The target is a DUF4143 domain-containing protein from Hyphomicrobiales.

Target sequence: MSPEDLVRFFHQRRFPLTDEKYLQTRIEEVFTAEGIAFEREVRLSSKDIIDFIVDGDIGIEVKIKGGKRNIYDQVSRYCAHDRIKSVVLLTAVSMGFPPEIDGKSCYVASLGRGWL

Starting antibody Fv, numbered sequentially along each chain: VH: EVQLVESGGGLVQPGGSLRLSCAASGFTVSDYEMNWVRQAPGKGLEWVGEIQSKSFIGTTHYAESVKGRFTISRDDSKNSLYLQMNSLKTEDTAVYYCARKEIIYDDGMLFHGGFEPWGQGTTVTVSS VL: DIVMTQTPLSLSVTPGQPASISCKSSQSLVDSDGDIYLNWVLQKPGQSPQRLIYELSNRASGVPDRFSGSGSGTDFTLKISRVEAEDVGVYYCMQDFKLPTFGQGTKLEIK

Predicted structure:
């Protein structure tokens, strides 16, 4: 499964936006139901825990609230880890994002913006 | 220097179709969110729609007034943005601008830099 | 959609005098970082729109320091400390916190 396929996957579905942990639980259930191989709450270092890794090397971070600067910094830290080859940011926060950080491709799946 | 040039405007009857083009130079169009904005004669600016950067896999959004009739696309090999307009109405008569939404990366910080640059605009007239 | 309301819609100013344009948003434009997604755009007669101010108070490159933006989460002001002949045109506030929307525009003229 490619990072682009994951973005399309998320855009084809509606997820709850009221609670980030509940959103993560819904994602886990949908991944399980669709047979997508994933790990949850993966520790990359003493400071860095990423919400999901798909197919062993695609990181997923979920952010329904928060500042664009803090989100950028967090994703940048994940991109520094050799285990991560690409990152998908799943977010309801309105922000731009660079296409690449530290040689890792970065993707954004926008939640709630322009549904339908 | 960064530049946008629109083309493809013209006269079309209600119910007709028209495709506008926006050629970019001085930057890679797929790295940015690109927008269409229109201005009816004697009126203010109205946002029409956006196509997000390749990070967002080119996801599009539209103003309610054009949703279902207009389609924004991008051709990365030509560094160009397009607006396909179908089922045109007299209310769609306007000058159409393309504009880049600038994202400023300063020391790891992301700033929304507003719309810069804007193209010169291309005129669409929808009348019988 | 977030509605942007400008006042006044027309403004006539003697050269060298200050000018002030108000913009109000129907919703807060403030994110959790405290950033405010309010922009000002100028359209000079016969020209395309051009960026003046982004994220509330940041002047675009080449914009004179007599232009300043300020405001709160829903109430915004563009000030010109001393109006010059080159400042004529229509000024729009625009938000890009959500899908972009513009104010009605304020036409600035020289008396």
């Amino acid at each position: 499964m490619s990072p682009e396929d994951l973005v399309r996957f998320f855009h084809q579905r509606r997820f709850p936006l009221t609670d980030e942990k509940y959103l993560q639980t819904r994602i886990e259930e949908v991944f399980t139901a669709e047979g997508i191989a994933f790990e949850r709450e993966v520790r990359l270092s003493s400071k860095d825990i990423i919400d999901f890794i798909v197919d062993g090397d695609i990181g997923i971070e979920v952010k329904i609230k928060g500042g664009k600067r803090n989100i950028y910094d967090q994703v940048s830290r994940y991109c520094a880890h050799d285990r991560i080859k690409s990152v998908v940011l799943l977010t309801a926060v309105s922000m731009g994002f660079p296409p690449e950080i530290d040689g890792k491709s970065c993707y954004v799946a926008s939640l709630g913006r322009g549904w339908l | 220097e960064v530049q946008l040039v629109e083309s493809g405007g013209g006269l079309v009857q209600p119910g007709g179709s028209l495709r506008l083009s926006c050629a970019a130079s001085g930057f890679t169009v797929s790295d940015y969110e690109m927008n269409w904005v229109r201005q009816a004669p004697g009126k203010g600016l109205e946002w029409v729609g956006e196509i997000q950067s390749k990070s967002f896999i080119g996801t599009t959004h539209y103003a309610e007034s054009v949703k279902g009739r207009f389609t924004i696309s991008r051709d990365d090999s030509k560094n160009s943005l397009y607006l396909q307009m179908n089922s045109l109405k007299t209310e769609d008569t306007a000058v159409y601008y393309c504009a880049r939404k600038e994202i400023i990366y300063d020391d790891g910080m992301l700033f929304h830099g507003g719309f810069e640059p804007w193209g010169q605009g291309t005129t669409v007239t929808v009348s019988s | 959609d977030i509605v942007m309301t400008q006042t006044p819609l027309s403004l006539s100013v003697t050269p060298g005098q200050p000018a002030s344009i108000s913009c109000k948003s129907s919703q807060s434009l403030v994110d959790s970082d405290g950033d405010i997604y309010l922009n000002w755009v100028l359209q000079k007669p016969g020209q395309s729109p051009q960026r003046l101010i982004y994220e509330l108070s940041n002047r675009a490159s080449g914009v004179p320091d007599r232009f300043s933006g300020s405001g709160s989460g829903t109430d915004f002001t563009l000030k010109i400390s001393r109006v010059e002949a080159e400042d004529v045109g229509v000024y729009y506030c625009m938000q890009d916190f959500k899908l972009p929307t513009f104010g009605q525009g304020t036409k600035l003229e020289i008396k």

Every structure and outcome here is a computed prediction, not a laboratory measurement.

Trial 1 changes heavy-chain isoleucine 57 to tryptophan and histidine 112 to arginine. The predicted verdict: strongly destabilizing for binding. In the parent sequence, the best design so far, Ile57 rests against target Glu4 and Val7, and His112 against target Lys68 and Met95. The variant cannot be placed reliably. Tryptophan may crowd the target helix, or arginine may repel Lys68.

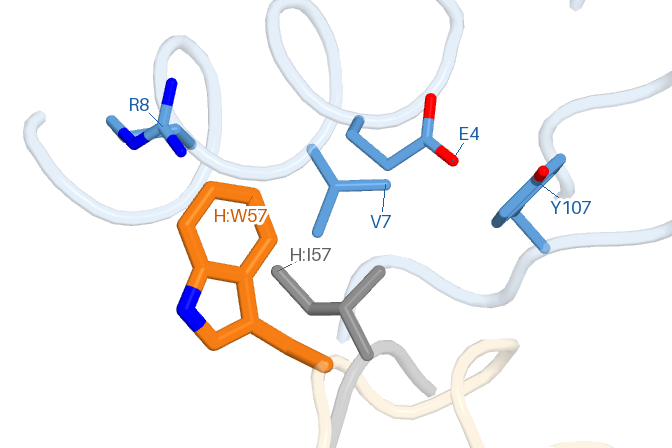
Heavy-chain isoleucine 57 (gray) to tryptophan (orange), with target Glu4, Val7, Arg8 and Tyr107 (blue). The close-ups each come from a single predicted structure, whose polar contacts are dashed; a bond that most other predictions lack is treated as absent in the text.

Trial 2 combines heavy-chain serine 53 to isoleucine and methionine 109 to glutamate with light-chain aspartate 96 to glutamine and phenylalanine 97 to asparagine. This variant is expected to bind far less strongly. Originally, Met109 lies against target Arg69 and the backbone of light-chain Phe97 hydrogen-bonds to target Ser94; the other two only graze the target. Glutamate might seem a natural partner for arginine, but no dependable complex emerges.

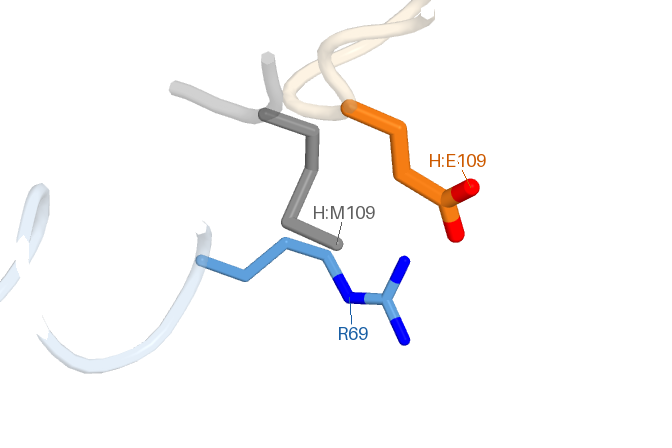
Heavy-chain methionine 109 to glutamate, overlaid on the parent pose beside target Arg69.

In trial 3, the predicted effect of heavy-chain phenylalanine 56 to glutamine and tyrosine 105 to phenylalanine is strongly negative. Phe56, in CDR-H2, covers target Gly96, Phe97 and Val108, while Tyr105 meets target Pro98. The new binding mode is uncertain, but polar glutamine plausibly suits this nonpolar patch poorly.

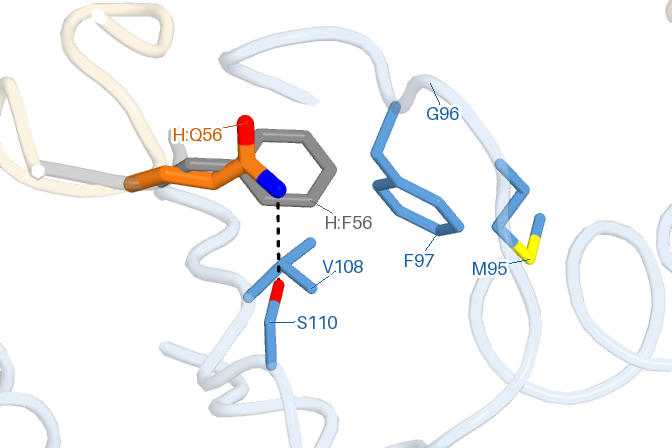
Heavy-chain phenylalanine 56 to glutamine, near target Gly96, Phe97 and Val108.

What trial 4, heavy-chain serine 55 to alanine and aspartate 107 to alanine, does to predicted binding is improve it greatly. Ser55 hydrogen-bonds to the target backbone at Phe97, Pro98 and Cys106. Ala55 trades these bonds for packing against target Pro99 and keeps a backbone-to-backbone bond with target Val108. Heavy-chain residue 107 makes no lasting contact in either form, so a better-fitting methyl group at 55 is a plausible but unproven cause. Both substitutions enter the parent sequence.

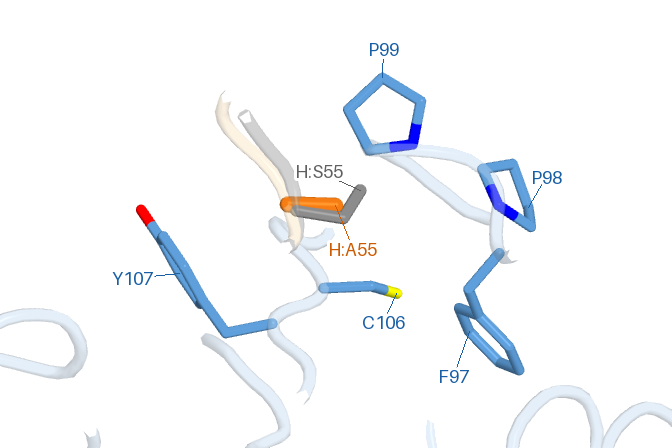
Heavy-chain serine 55 to alanine, near target Phe97, Pro98, Pro99 and Cys106.

Trial 5 pairs heavy-chain phenylalanine 56 to leucine with light-chain tyrosine 37 to glutamine, and the main point is that it greatly weakens the modelled interaction. Leu56 still reaches target Val108 but loses Gly96 and Phe97. Gln37 lacks the hydrogen bond that tyrosine makes to target Lys68. Both replacements may simply be too short.

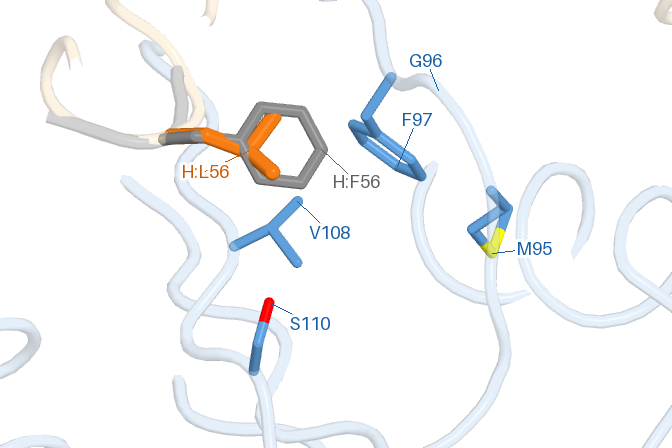
Heavy-chain phenylalanine 56 to leucine, near target Gly96, Phe97 and Val108.

Trial 6 concerns heavy-chain threonine 59 to tyrosine with light-chain aspartate 33 to arginine, tyrosine 37 to arginine and leucine 99 to phenylalanine: predicted binding worsens sharply. Thr59 and Leu99 hardly engage the target. Asp33, however, hydrogen-bonds to the backbone of target Lys68 and Arg69 and forms a salt bridge with the latter, while Tyr37 bonds to Lys68. The variant has no reliable placement, probably because this positive site repels the two arginines.

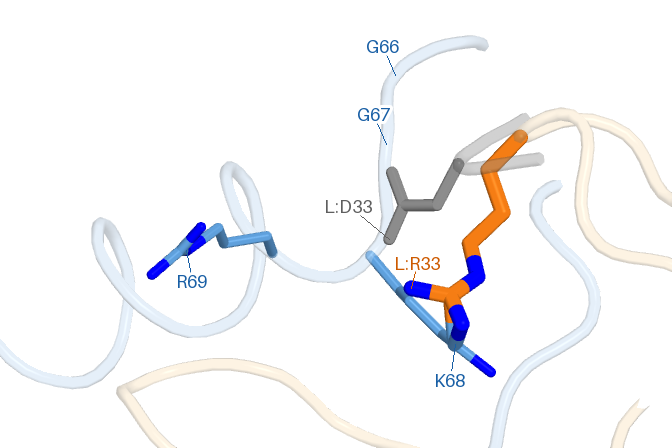
Light-chain aspartate 33 to arginine, near target Gly66, Gly67, Lys68 and Arg69.

Trial 7 changes heavy-chain lysine 54 to leucine and histidine 112 to asparagine. The predicted verdict: stabilizing for binding. Lys54 touches target Pro99 and His112 target Met95, yet neither replacement holds a steady contact. Elsewhere, heavy-chain His61 gains packing and a hydrogen bond with target Arg113, while Ala55 and Phe56 on the same chain lose some packing. The contacts do not clearly explain the improvement. Both substitutions are carried forward.

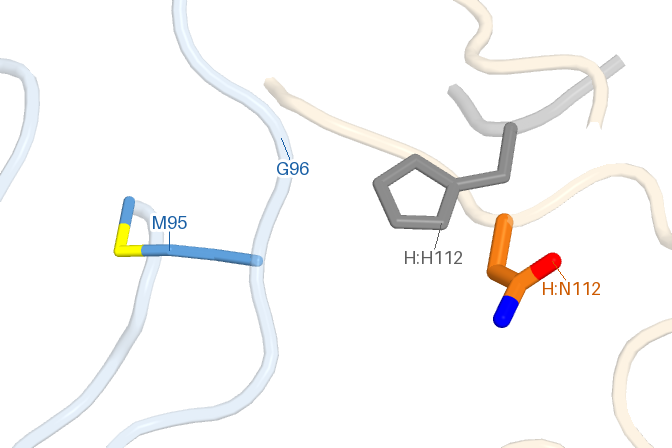
Heavy-chain histidine 112 to asparagine, near target Met95 and Gly96.

Trial 8 combines heavy-chain phenylalanine 56 to leucine with light-chain aspartate 35 to glutamine, tyrosine 37 to proline and lysine 98 to tyrosine. This variant is expected to bind much less strongly. Lys98 only brushes the target, but Asp35 forms salt bridges with target Lys68 and Arg69, and Tyr37 hydrogen-bonds to target Lys68 and Ser94. With no trustworthy complex, the lost charge, the proline and the missing ring at 56 all remain possible causes.

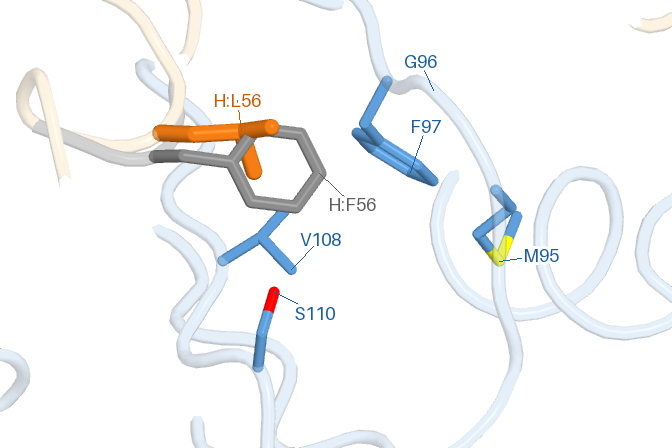
Heavy-chain phenylalanine 56 to leucine, overlaid on the parent pose near target Gly96, Phe97 and Val108.

In trial 9, the computed effect of heavy-chain phenylalanine 56 to isoleucine and light-chain tyrosine 37 to phenylalanine is strongly negative. The variant's position is unresolved. Although both substitutions look conservative, Phe37 has no hydroxyl to offer target Lys68, and branched isoleucine may not span target Gly96 and Val108 as a flat ring does.

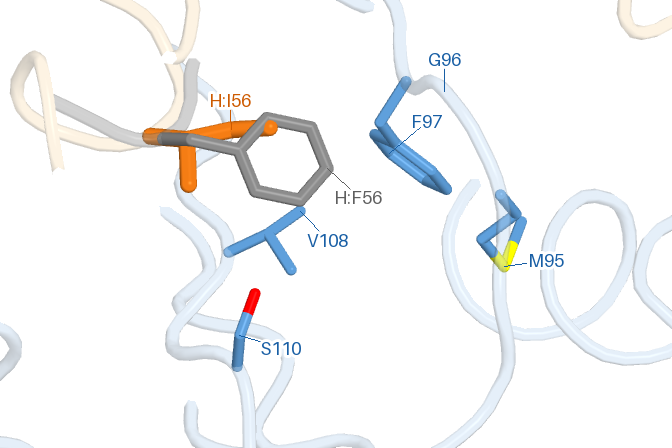
Heavy-chain phenylalanine 56 to isoleucine, near target Gly96, Phe97 and Val108.

What trial 10, heavy-chain phenylalanine 56 to tyrosine and leucine 110 to isoleucine, does to predicted binding is reduce it. Tyr56 keeps target Val108 but exchanges Gly96 packing for a hydrogen bond to the Met95 backbone. Leu110 touches target Tyr72, and Ile110 adds Lys68 and Arg69. Losses elsewhere, including the salt bridge from light-chain Asp31 to target Lys68, may outweigh these additions.

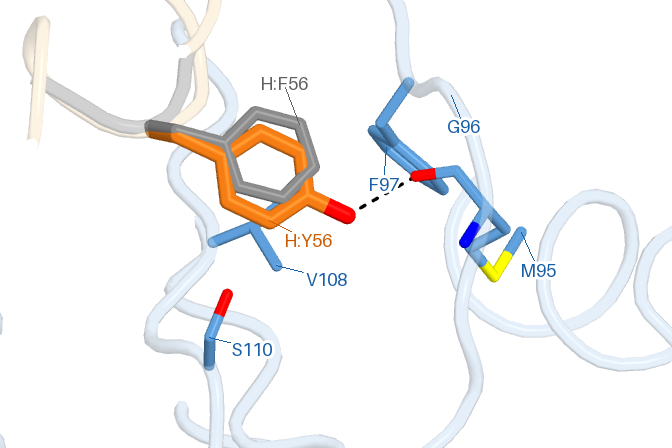
Heavy-chain phenylalanine 56 to tyrosine, near target Met95, Gly96 and Val108.

Trial 11 pairs heavy-chain glutamine 52 to asparagine with light-chain aspartate 33 to tyrosine, and the thing to note is that it greatly weakens the modelled interaction. The shorter Asn52 drops a hydrogen bond to target Ser110. Tyr33 spreads across the target around Lys63 to Lys68, but forfeits aspartate's salt bridges with Lys68 and Arg69. Broader packing apparently cannot replace the lost polar interactions.

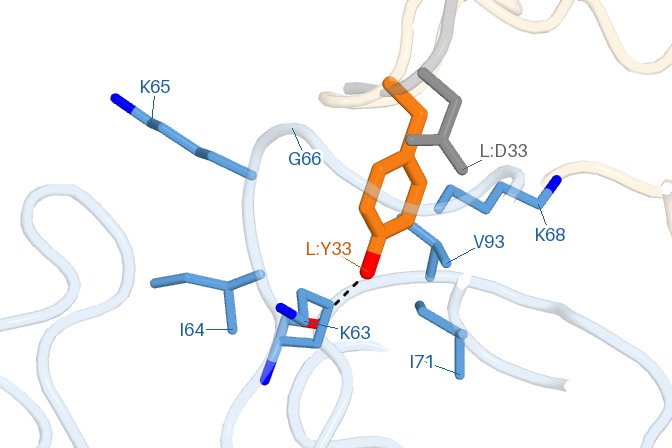
Light-chain aspartate 33 to tyrosine, with the parent overlaid on the new pose near target Lys63, Gly66, Lys68 and Val93.

Trial 12 concerns heavy-chain glutamate 50 to arginine, leucine 54 to arginine, leucine 110 to glutamine and asparagine 112 to histidine: predicted binding improves. Arg54 reaches target Pro99, which leucine does not. Gln110 leaves target Tyr72 for Lys68 and Gly96, where its amide bonds to the Gly96 backbone. These gains may offset the loss of Glu50's salt bridge with target Arg113, since Arg50 and His112 make only glancing contacts. All four join the parent sequence, their separate contributions unknown.

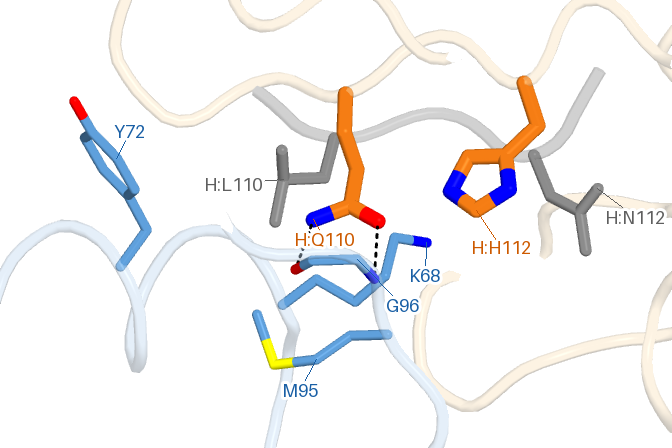
Heavy-chain leucine 110 to glutamine and asparagine 112 to histidine, near target Lys68, Tyr72, Met95 and Gly96.

Trial 13 combines heavy-chain alanine 55 to methionine and isoleucine 57 to tyrosine with light-chain aspartate 31 to glutamate and lysine 98 to aspartate. This variant is expected to bind far less strongly. Ala55 and Ile57 sit against the target strand at Tyr107 and Val108, where larger side chains may not fit. Asp31 pairs with target Lys68, and Lys98 contacts target Gly114 and Leu116. No convincing complex is available to show which change matters.

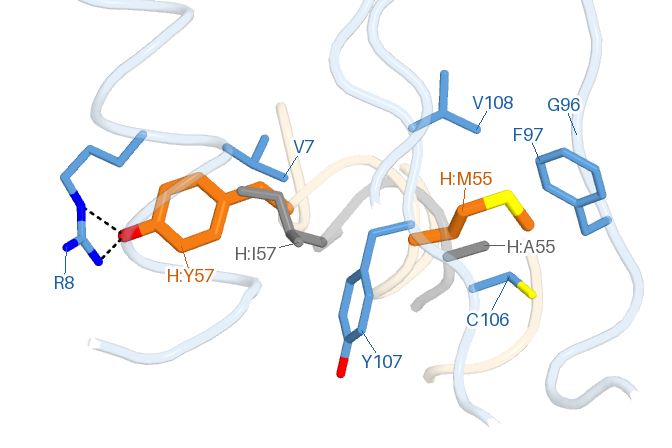
Heavy-chain alanine 55 to methionine and isoleucine 57 to tyrosine, near target Val7, Phe97, Tyr107 and Val108.

In trial 14, the predicted effect of heavy-chain alanine 107 to aspartate and glutamine 110 to isoleucine is negative. Ala107 skims target Arg69, whereas Asp107 finds no steady partner. Ile110 lies against target Lys68 and Tyr72 but cannot reproduce glutamine's hydrogen bond to Gly96, which may explain the decline.

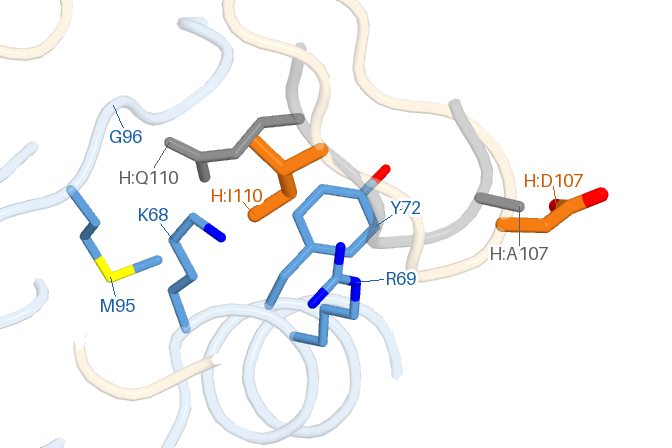
Heavy-chain glutamine 110 to isoleucine and alanine 107 to aspartate, near target Lys68, Arg69, Tyr72 and Gly96.

The best design is the trial 12 variant, predicted to bind far better than the start: VH: EVQLVESGGGLVQPGGSLRLSCAASGFTVSDYEMNWVRQAPGKGLEWVGRIQSRAFIGTTHYAESVKGRFTISRDDSKNSLYLQMNSLKTEDTAVYYCARKEIIYDAGMQFHGGFEPWGQGTTVTVSS VL: DIVMTQTPLSLSVTPGQPASISCKSSQSLVDSDGDIYLNWVLQKPGQSPQRLIYELSNRASGVPDRFSGSGSGTDFTLKISRVEAEDVGVYYCMQDFKLPTFGQGTKLEIK

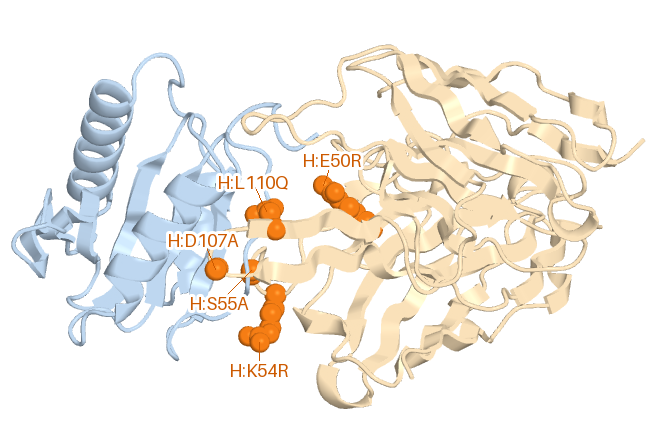
The final complex, with the target pale blue, the binder pale orange and side chains that differ from the start as orange spheres.

The predictions favor a binder that holds two regions of this target. Around target Lys68, they favor acidic light-chain Asp31, Asp33 and Asp35, together with the hydroxyl of Tyr37. Across target Gly96 to Pro99 and the neighboring strand and helix, they favor a heavy chain with small Ala55, aromatic Phe56 and aliphatic Ile57, supported by packing from Arg54 and hydrogen bonds from Tyr105 and Gln110 to the target backbone.

No substitution is tested alone, so these preferences are inferences. They argue against removing acids or adding positive charge near target Lys68, replacing heavy-chain Phe56 or light-chain Tyr37, and adding bulk at heavy-chain positions 55 and 57.